The binder covers a patch of strands and neighboring loops on a BrnT family toxin, where nonpolar side chains lie among charged ones. Every structure described here is computed, and every effect on binding is a prediction drawn from those models, not a measurement.

The target's sequence is: MGYEWAPSLLDKLAGIEAYEVRQVLEEKRPRLPRPAVGGDGVQVLTVWGRTRAGRRLIVVLRPTDNDLDWLIVGAREMTADQAAEYDRWEADRG

The starting binder, a miniprotein of 91 residues in three helices, is: HKPTKKTTKRLLKKMQKALKEITKVVKEKQKNIGKLSKKQKKKLEEMKVLVKKLRKLVKEFKNGFNKDPLNVEENLAYQIRVIELKLVFDM

Modelled complex:
Amino acid sequence: MGYEWAPSLLDKLAGIEAYEVRQVLEEKRPRLPRPAVGGDGVQVLTVWGRTRAGRRLIVVLRPTDNDLDWLIVGAREMTADQAAEYDRWEADRG
Amino acid sequence: HKPTKKTTKRLLKKMQKALKEITKVVKEKQKNIGKLSKKQKKKLEEMKVLVKKLRKLVKEFKNGFNKDPLNVEENLAYQIRVIELKLVFDM
Repeated sequence: MGYEWAPSLLDKLAGIEAYEVRQVLEEKRPRLPRPAVGGDGVQVLTVWGRTRAGRRLIVVLRPTDNDLDWLIVGAREMTADQAAEYDRWEADRG
Repeated sequence: HKPTKKTTKRLLKKMQKALKEITKVVKEKQKNIGKLSKKQKKKLEEMKVLVKKLRKLVKEFKNGFNKDPLNVEENLAYQIRVIELKLVFDM
């Protein structure tokens, strides 16, 4: 499973490092994939997870056009409500 | 970017390869079921359900490709990719 960066996204990640995004996507801590629709009506996939340091992030993915790889199009910290929801899910999965 | 017969066939082949690899991992877990906890056995059953769904959807995608190679069902392809990622995350 491969991941590509959307053009210029690394310049736009306010307060989140590229290595933190890769930790969420590629390390084996609990990862919650949740389909969503972006503001432009385009289907995206969110991945809720923790960095190695425990930081709670939501990474936003789109499918690439011609491959099984995913395009990383965004990342942000969970809000307090999102973190609570994620923590409940994480605790329930055992 | 517009799908072509060639690019869609490549995507289908990758879907089939991923399904084969995931199926192999799930079969190995089933082979070693005696080593699994109660929670791990429950997770394995959930993975088996998802593998059956993935196999059905990949078959549907293949049938659609054979019927009309230029009319790619993108929502079906998306569903396949999401289920694949869920399975990879749980392996």

Do L to M at position 11 and F to E at position 89 do anything to binding? The binder's L11 rests on target D67 and L68, and its F89 on target R31, P33 and V47. Yes, they weaken predicted binding greatly, and no reliable complex emerges. A charge on that largely nonpolar patch is a likely cause, though the two changes are not separated.

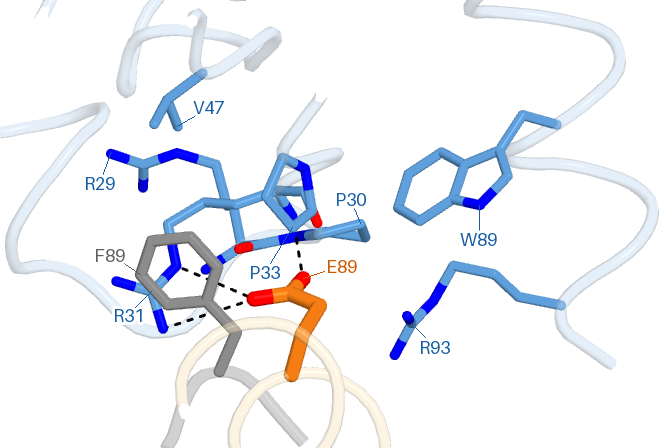
F to E at position 89, with the old side chain gray, the new one orange and target residues, including R31, P33 and V47, blue. Only one of the repeated predictions is pictured each time, with dashes for its possible hydrogen bonds; the text counts only contacts that most of the models share.

How does a candidate with T to Q at position 7 and Y to F at position 78 stack up against the start? T7 touches target N66, while Y78 lies against target Q43, P63 and W70 and hydrogen-bonds to the V44 backbone. It is predicted to fall far behind, with no dependable placement. Phenylalanine lacks the hydroxyl for that bond, but without a trustworthy model the cause stays open.

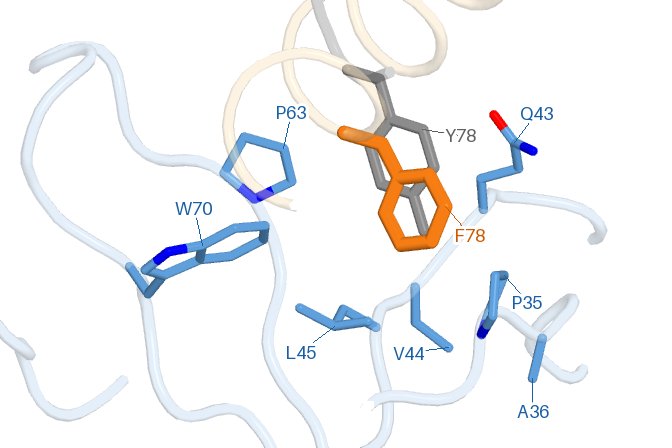
Y to F at position 78, beside target Q43, V44, P63 and W70.

Is Y to F at position 78 an upgrade when paired with L to V at position 85? Y78 has the contacts just described, and L85 touches target M1 and W70. Yes, it is a large predicted upgrade, and this candidate becomes the running best. F78 gives up the hydrogen bond but adds packing on target P35 and V44, while V85 adds target P33 and L45. The smaller valine may let the helix settle closer, and the hydroxyl appears dispensable here.

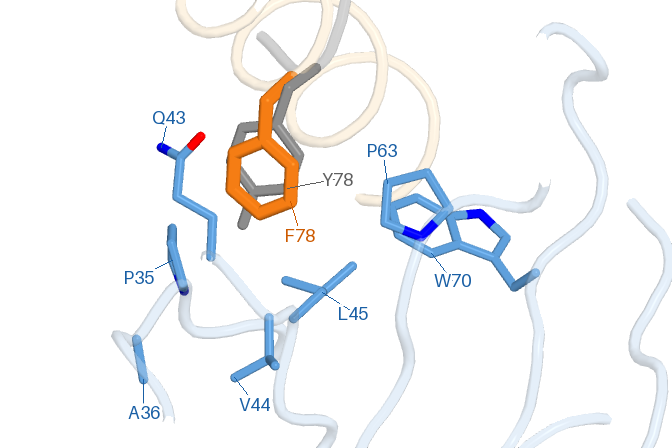
Y to F at position 78, among target P35, Q43, V44, P63 and W70.

Is binding impaired by K to A at position 14 and K to I at position 43? K14 touches target L68 and forms a salt bridge with D67, whereas K43 sits near the target's similarly positive R93. Not at all; predicted binding is enhanced, and both changes carry forward. A14 still touches L68, and I43 grazes R93. Relief from charge repulsion may outweigh the lost bridge.

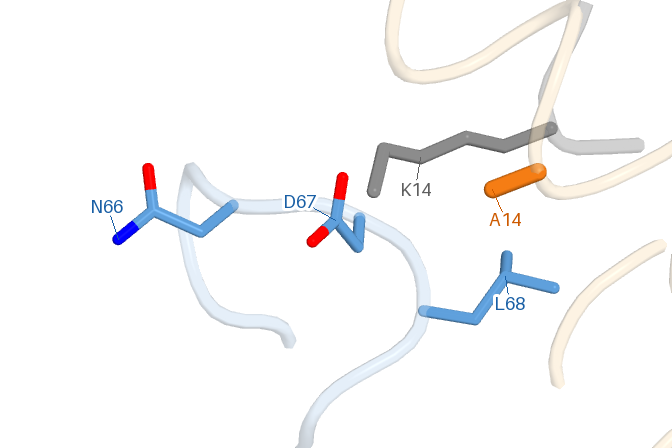
K to A at position 14, near target N66, D67 and L68.

Is this binder improved by T to Q at position 7 and E to I at position 84? In the running best, T7 has no stable contact and E84 leans on target L68. It appears so in the models, and both changes are kept. Q7 only brushes target D65, while I84 lies against L68, probably a better partner for that leucine than a charged glutamate. Either change could contribute.

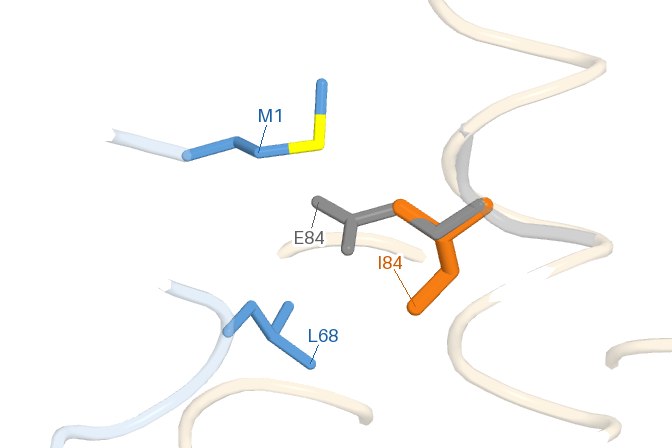
E to I at position 84, with target M1 and L68.

Do G to A at position 64 and R to K at position 81 affect binding at all? The binder's G64 has no lasting contact, but R81 packs against target P63, L68 and W70 and hydrogen-bonds to the backbone of T64, D67 and D69. Not really; the prediction is neutral, and the running best stands. K81 retains W70 and the bonds to T64 and D67, which seems to be enough.

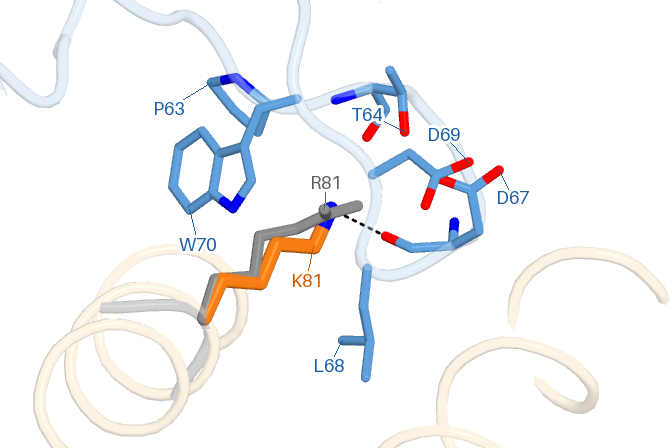
R to K at position 81, beside target T64, D67, D69 and W70.

How does R to K at position 81 compare with the running best when joined by M to Q at position 91? R81 grips the same target loop, and M91 has no regular partner. The candidate is predicted to be roughly level and is not kept. Q91 stays free, and K81 again holds target T64, D67 and W70, suggesting that lysine can stand in for arginine.

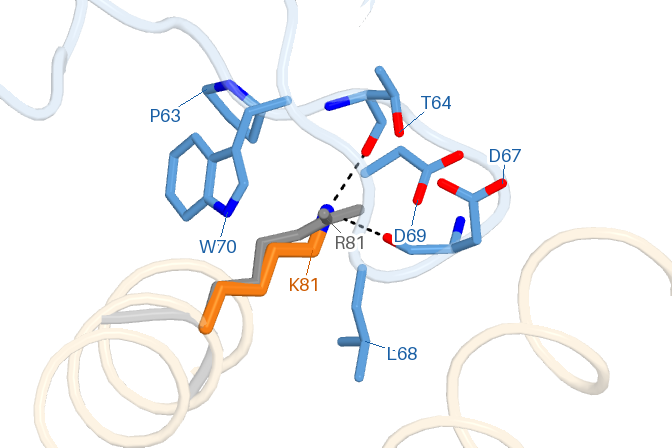
R to K at position 81, with target P63, T64, D67 and W70.

Is A to M at position 18, with V to F at position 82, an upgrade? A18 just reaches target L68, and V82 sits on target P35 and L45. No, it is more of a sidegrade in the models and is set aside. M18 now packs against L68 and F82 adds target P33, so extra contact need not bring a predicted gain.

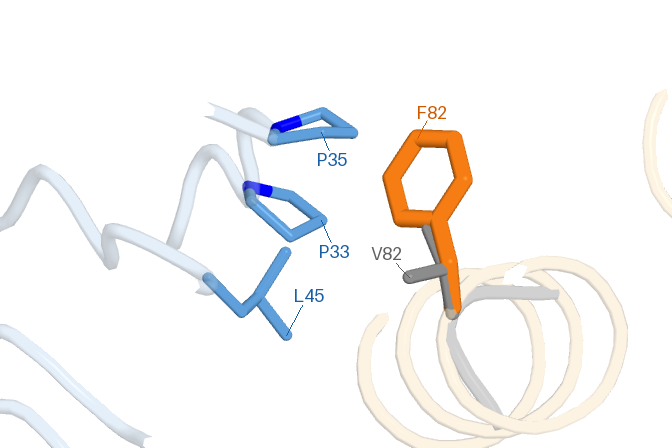
V to F at position 82, near target P33, P35 and L45.

Is binding impaired by N to L at position 75 and R to M at position 81? N75 skims target Q43, while R81 bonds to the target loop's backbone. Yes, predicted binding is severely impaired, with no credible bound arrangement. Methionine cannot donate arginine's hydrogen bonds, the likelier explanation, although L75 may share the blame.

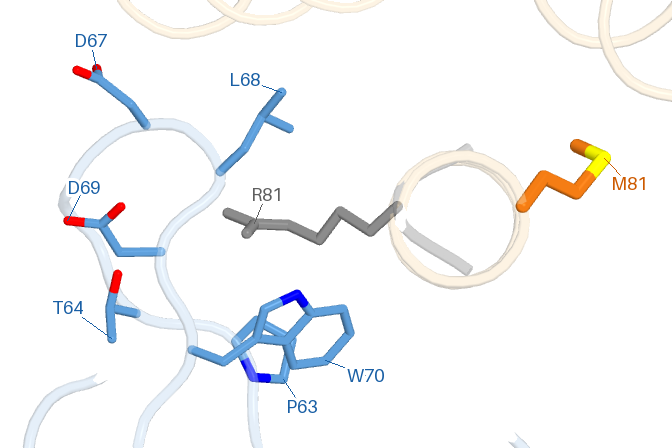
R to M at position 81, laid onto the earlier design's pose beside target T64, D67, D69 and W70.

Is the binder improved by M to W at position 15 and V to P at position 88? M15 lightly touches target L68, and V88 rests on target M1. It appears not; computed binding worsens sharply, and the binder cannot be placed reliably. Proline may disrupt the third helix, and the bulky tryptophan may crowd its neighbors.

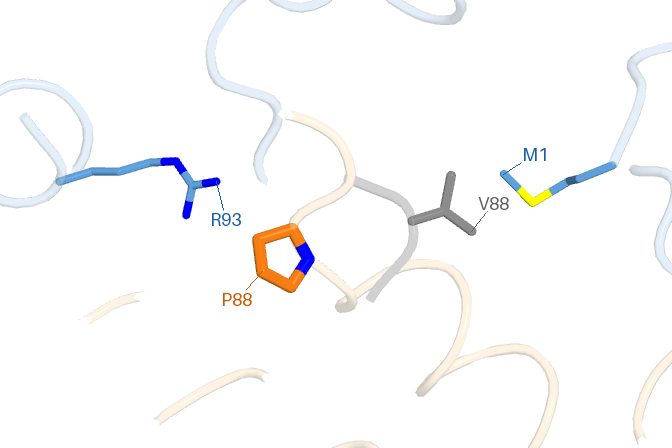
V to P at position 88, laid onto the earlier design's pose near target M1 and R93.

Do Q to E at position 40 and K to Q at position 86 make any difference? Q40 has no consistent contact, and K86 hardly reaches target P33. Not really; they are neutral in the prediction and are not kept. E40 remains unengaged and Q86 settles against P33, suggesting that both positions are peripheral.

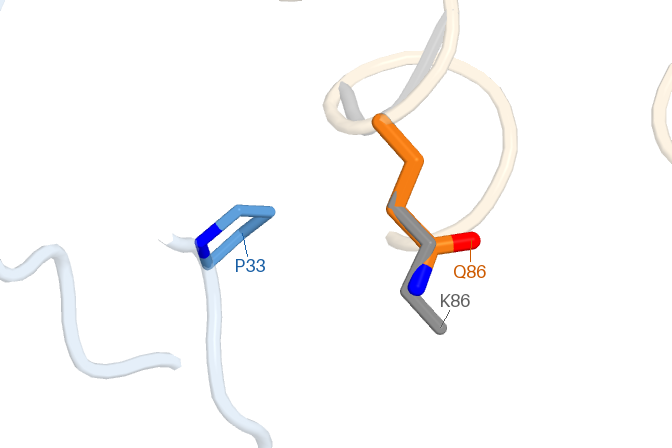
K to Q at position 86, next to target P33.

How do A to R at position 14 and V to F at position 85 stack up against the running best? A14 touches target D67 and L68, and V85 nestles among target M1, P33, L45 and W70. They land far behind in predicted binding. R14 forms a salt bridge with D67 and F85 also reaches target Y3, V47 and L61, but binder L11, K39 and I43 lose their packing on target L68, G94 and R93, respectively. The larger side chains may push the rest of the binder out of position.

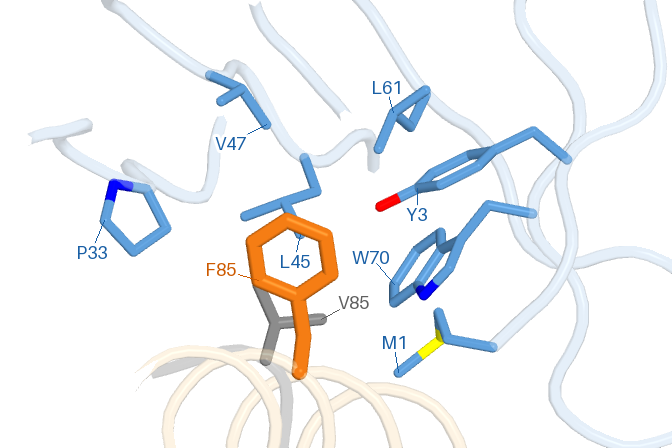
V to F at position 85, among target M1, Y3, P33, L45, V47, L61 and W70.

Is F to Q at position 78, with F to E at position 89, an upgrade? F78 covers target Q43, V44, P63 and W70, and F89 covers target R31, P33 and V47. No, it is a steep predicted downgrade, yielding no convincing complex. Making both positions polar probably removes much of the hydrophobic grip.

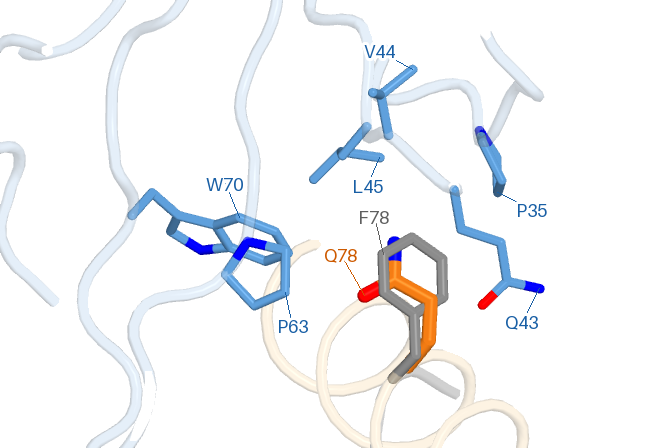
F to Q at position 78, beside target Q43, V44, P63 and W70.

Is binding impaired by V to L at position 82 and F to V at position 89? V82 meets target P35 and L45, and F89 meets target R31, P33 and V47. Yes, the models show it impaired. L82 loses L45 and V89 no longer reaches V47, so shape and reach seem to matter even among nonpolar residues.

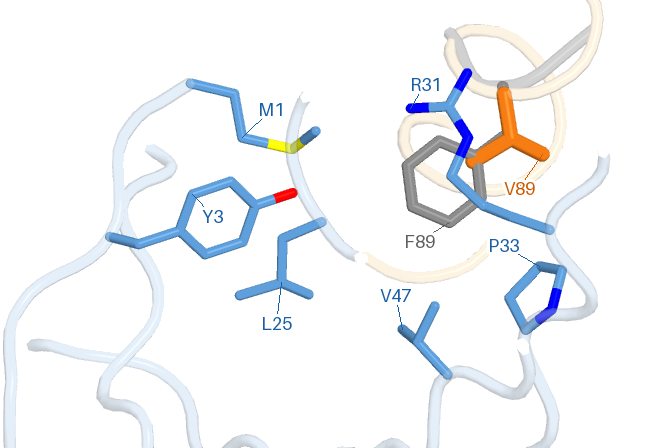
F to V at position 89, with target R31, P33 and V47.

Is the binder improved by R to K at position 10 and G to A at position 64? R10 forms a salt bridge with target D67, while the binder's G64 has no steady partner. It appears not; predicted binding hardly moves, and the running best stays. K10 drops the bridge and just brushes target N66, and A64 remains free. That bridge probably contributes little.

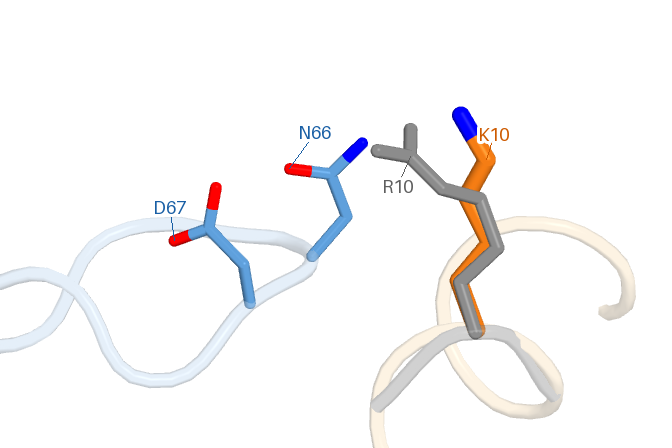
R to K at position 10, near target N66 and D67.

Do A to M at position 14 and R to N at position 81 do anything to binding? A14 touches target D67 and L68, and R81 bonds to the backbone of target T64, D67 and D69. Yes, they are predicted to weaken it. M14 keeps alanine's partners, but N81 touches only target W70, and binder L11 loses L68. Asparagine is probably too short to reach the loop's backbone.

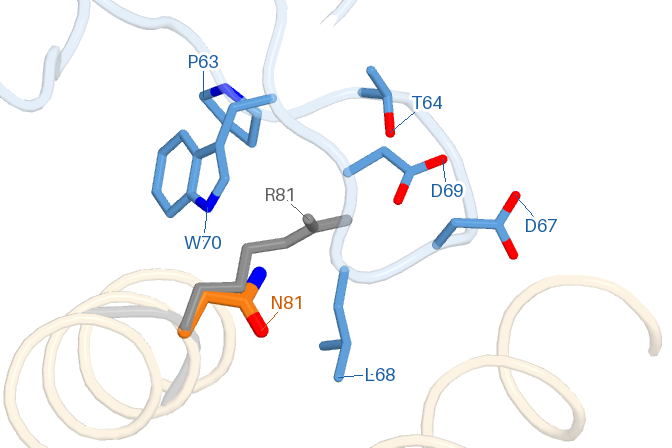
R to N at position 81, beside target T64, D67, D69 and W70.

How does a candidate with F to K at position 78 and R to L at position 81 fare against the running best? Both old residues lie against target P63 and W70, with R81 also bonding to the loop. It is predicted to trail far behind, without a trustworthy pose. A charge replaces a packed ring and a hydrocarbon replaces a hydrogen-bond donor, and either could explain the loss.

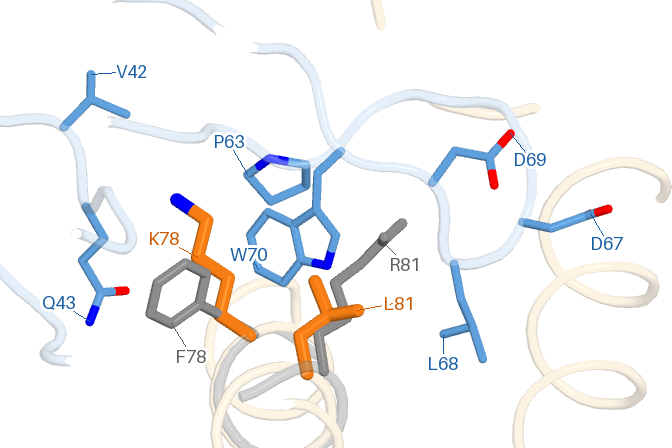
F to K at position 78 and R to L at position 81, laid onto the earlier design's pose near target Q43, P63, D67 and W70.

The best design overall is the candidate that adds Q7 and I84 to the previously kept F78, V85, A14 and I43. Its modelled interface is confident, and its predicted binding is far better than that of the start.

Its sequence is: HKPTKKQTKRLLKAMQKALKEITKVVKEKQKNIGKLSKKQKKILEEMKVLVKKLRKLVKEFKNGFNKDPLNVEENLAFQIRVIIVKLVFDM

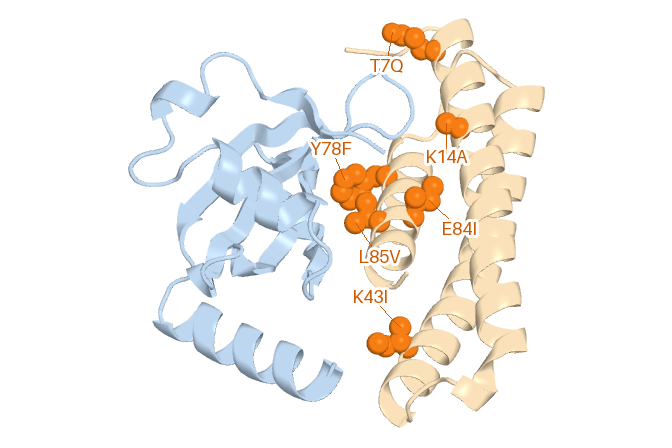
The whole final complex, with the target pale blue, the binder pale orange and side chains that differ from the start as orange spheres.

What does this target want from a binder? The predictions favor a mostly nonpolar face on the third helix. Phenylalanine suits position 78, against target P63 and W70, and position 89, against target R31, P33 and V47. Between them, the best design has a compact valine at 85, valines at 82 and 88, and isoleucine at 84 beside target L68, though phenylalanine is tolerated at 82. Position 81 does best with a long, positive hydrogen-bond donor, arginine or lysine, that reaches the backbone of target T64 and D67. At the edges, the models favor a small residue at 14 and an uncharged one at 43, near target R93.

The predictions argue against polar or charged replacements for the rings at 78 and 89, a short side chain at 89, short or nonpolar ones at 81, bulk at 85 and proline within the contact helix. Because the changes come in pairs, each of these preferences remains an inference.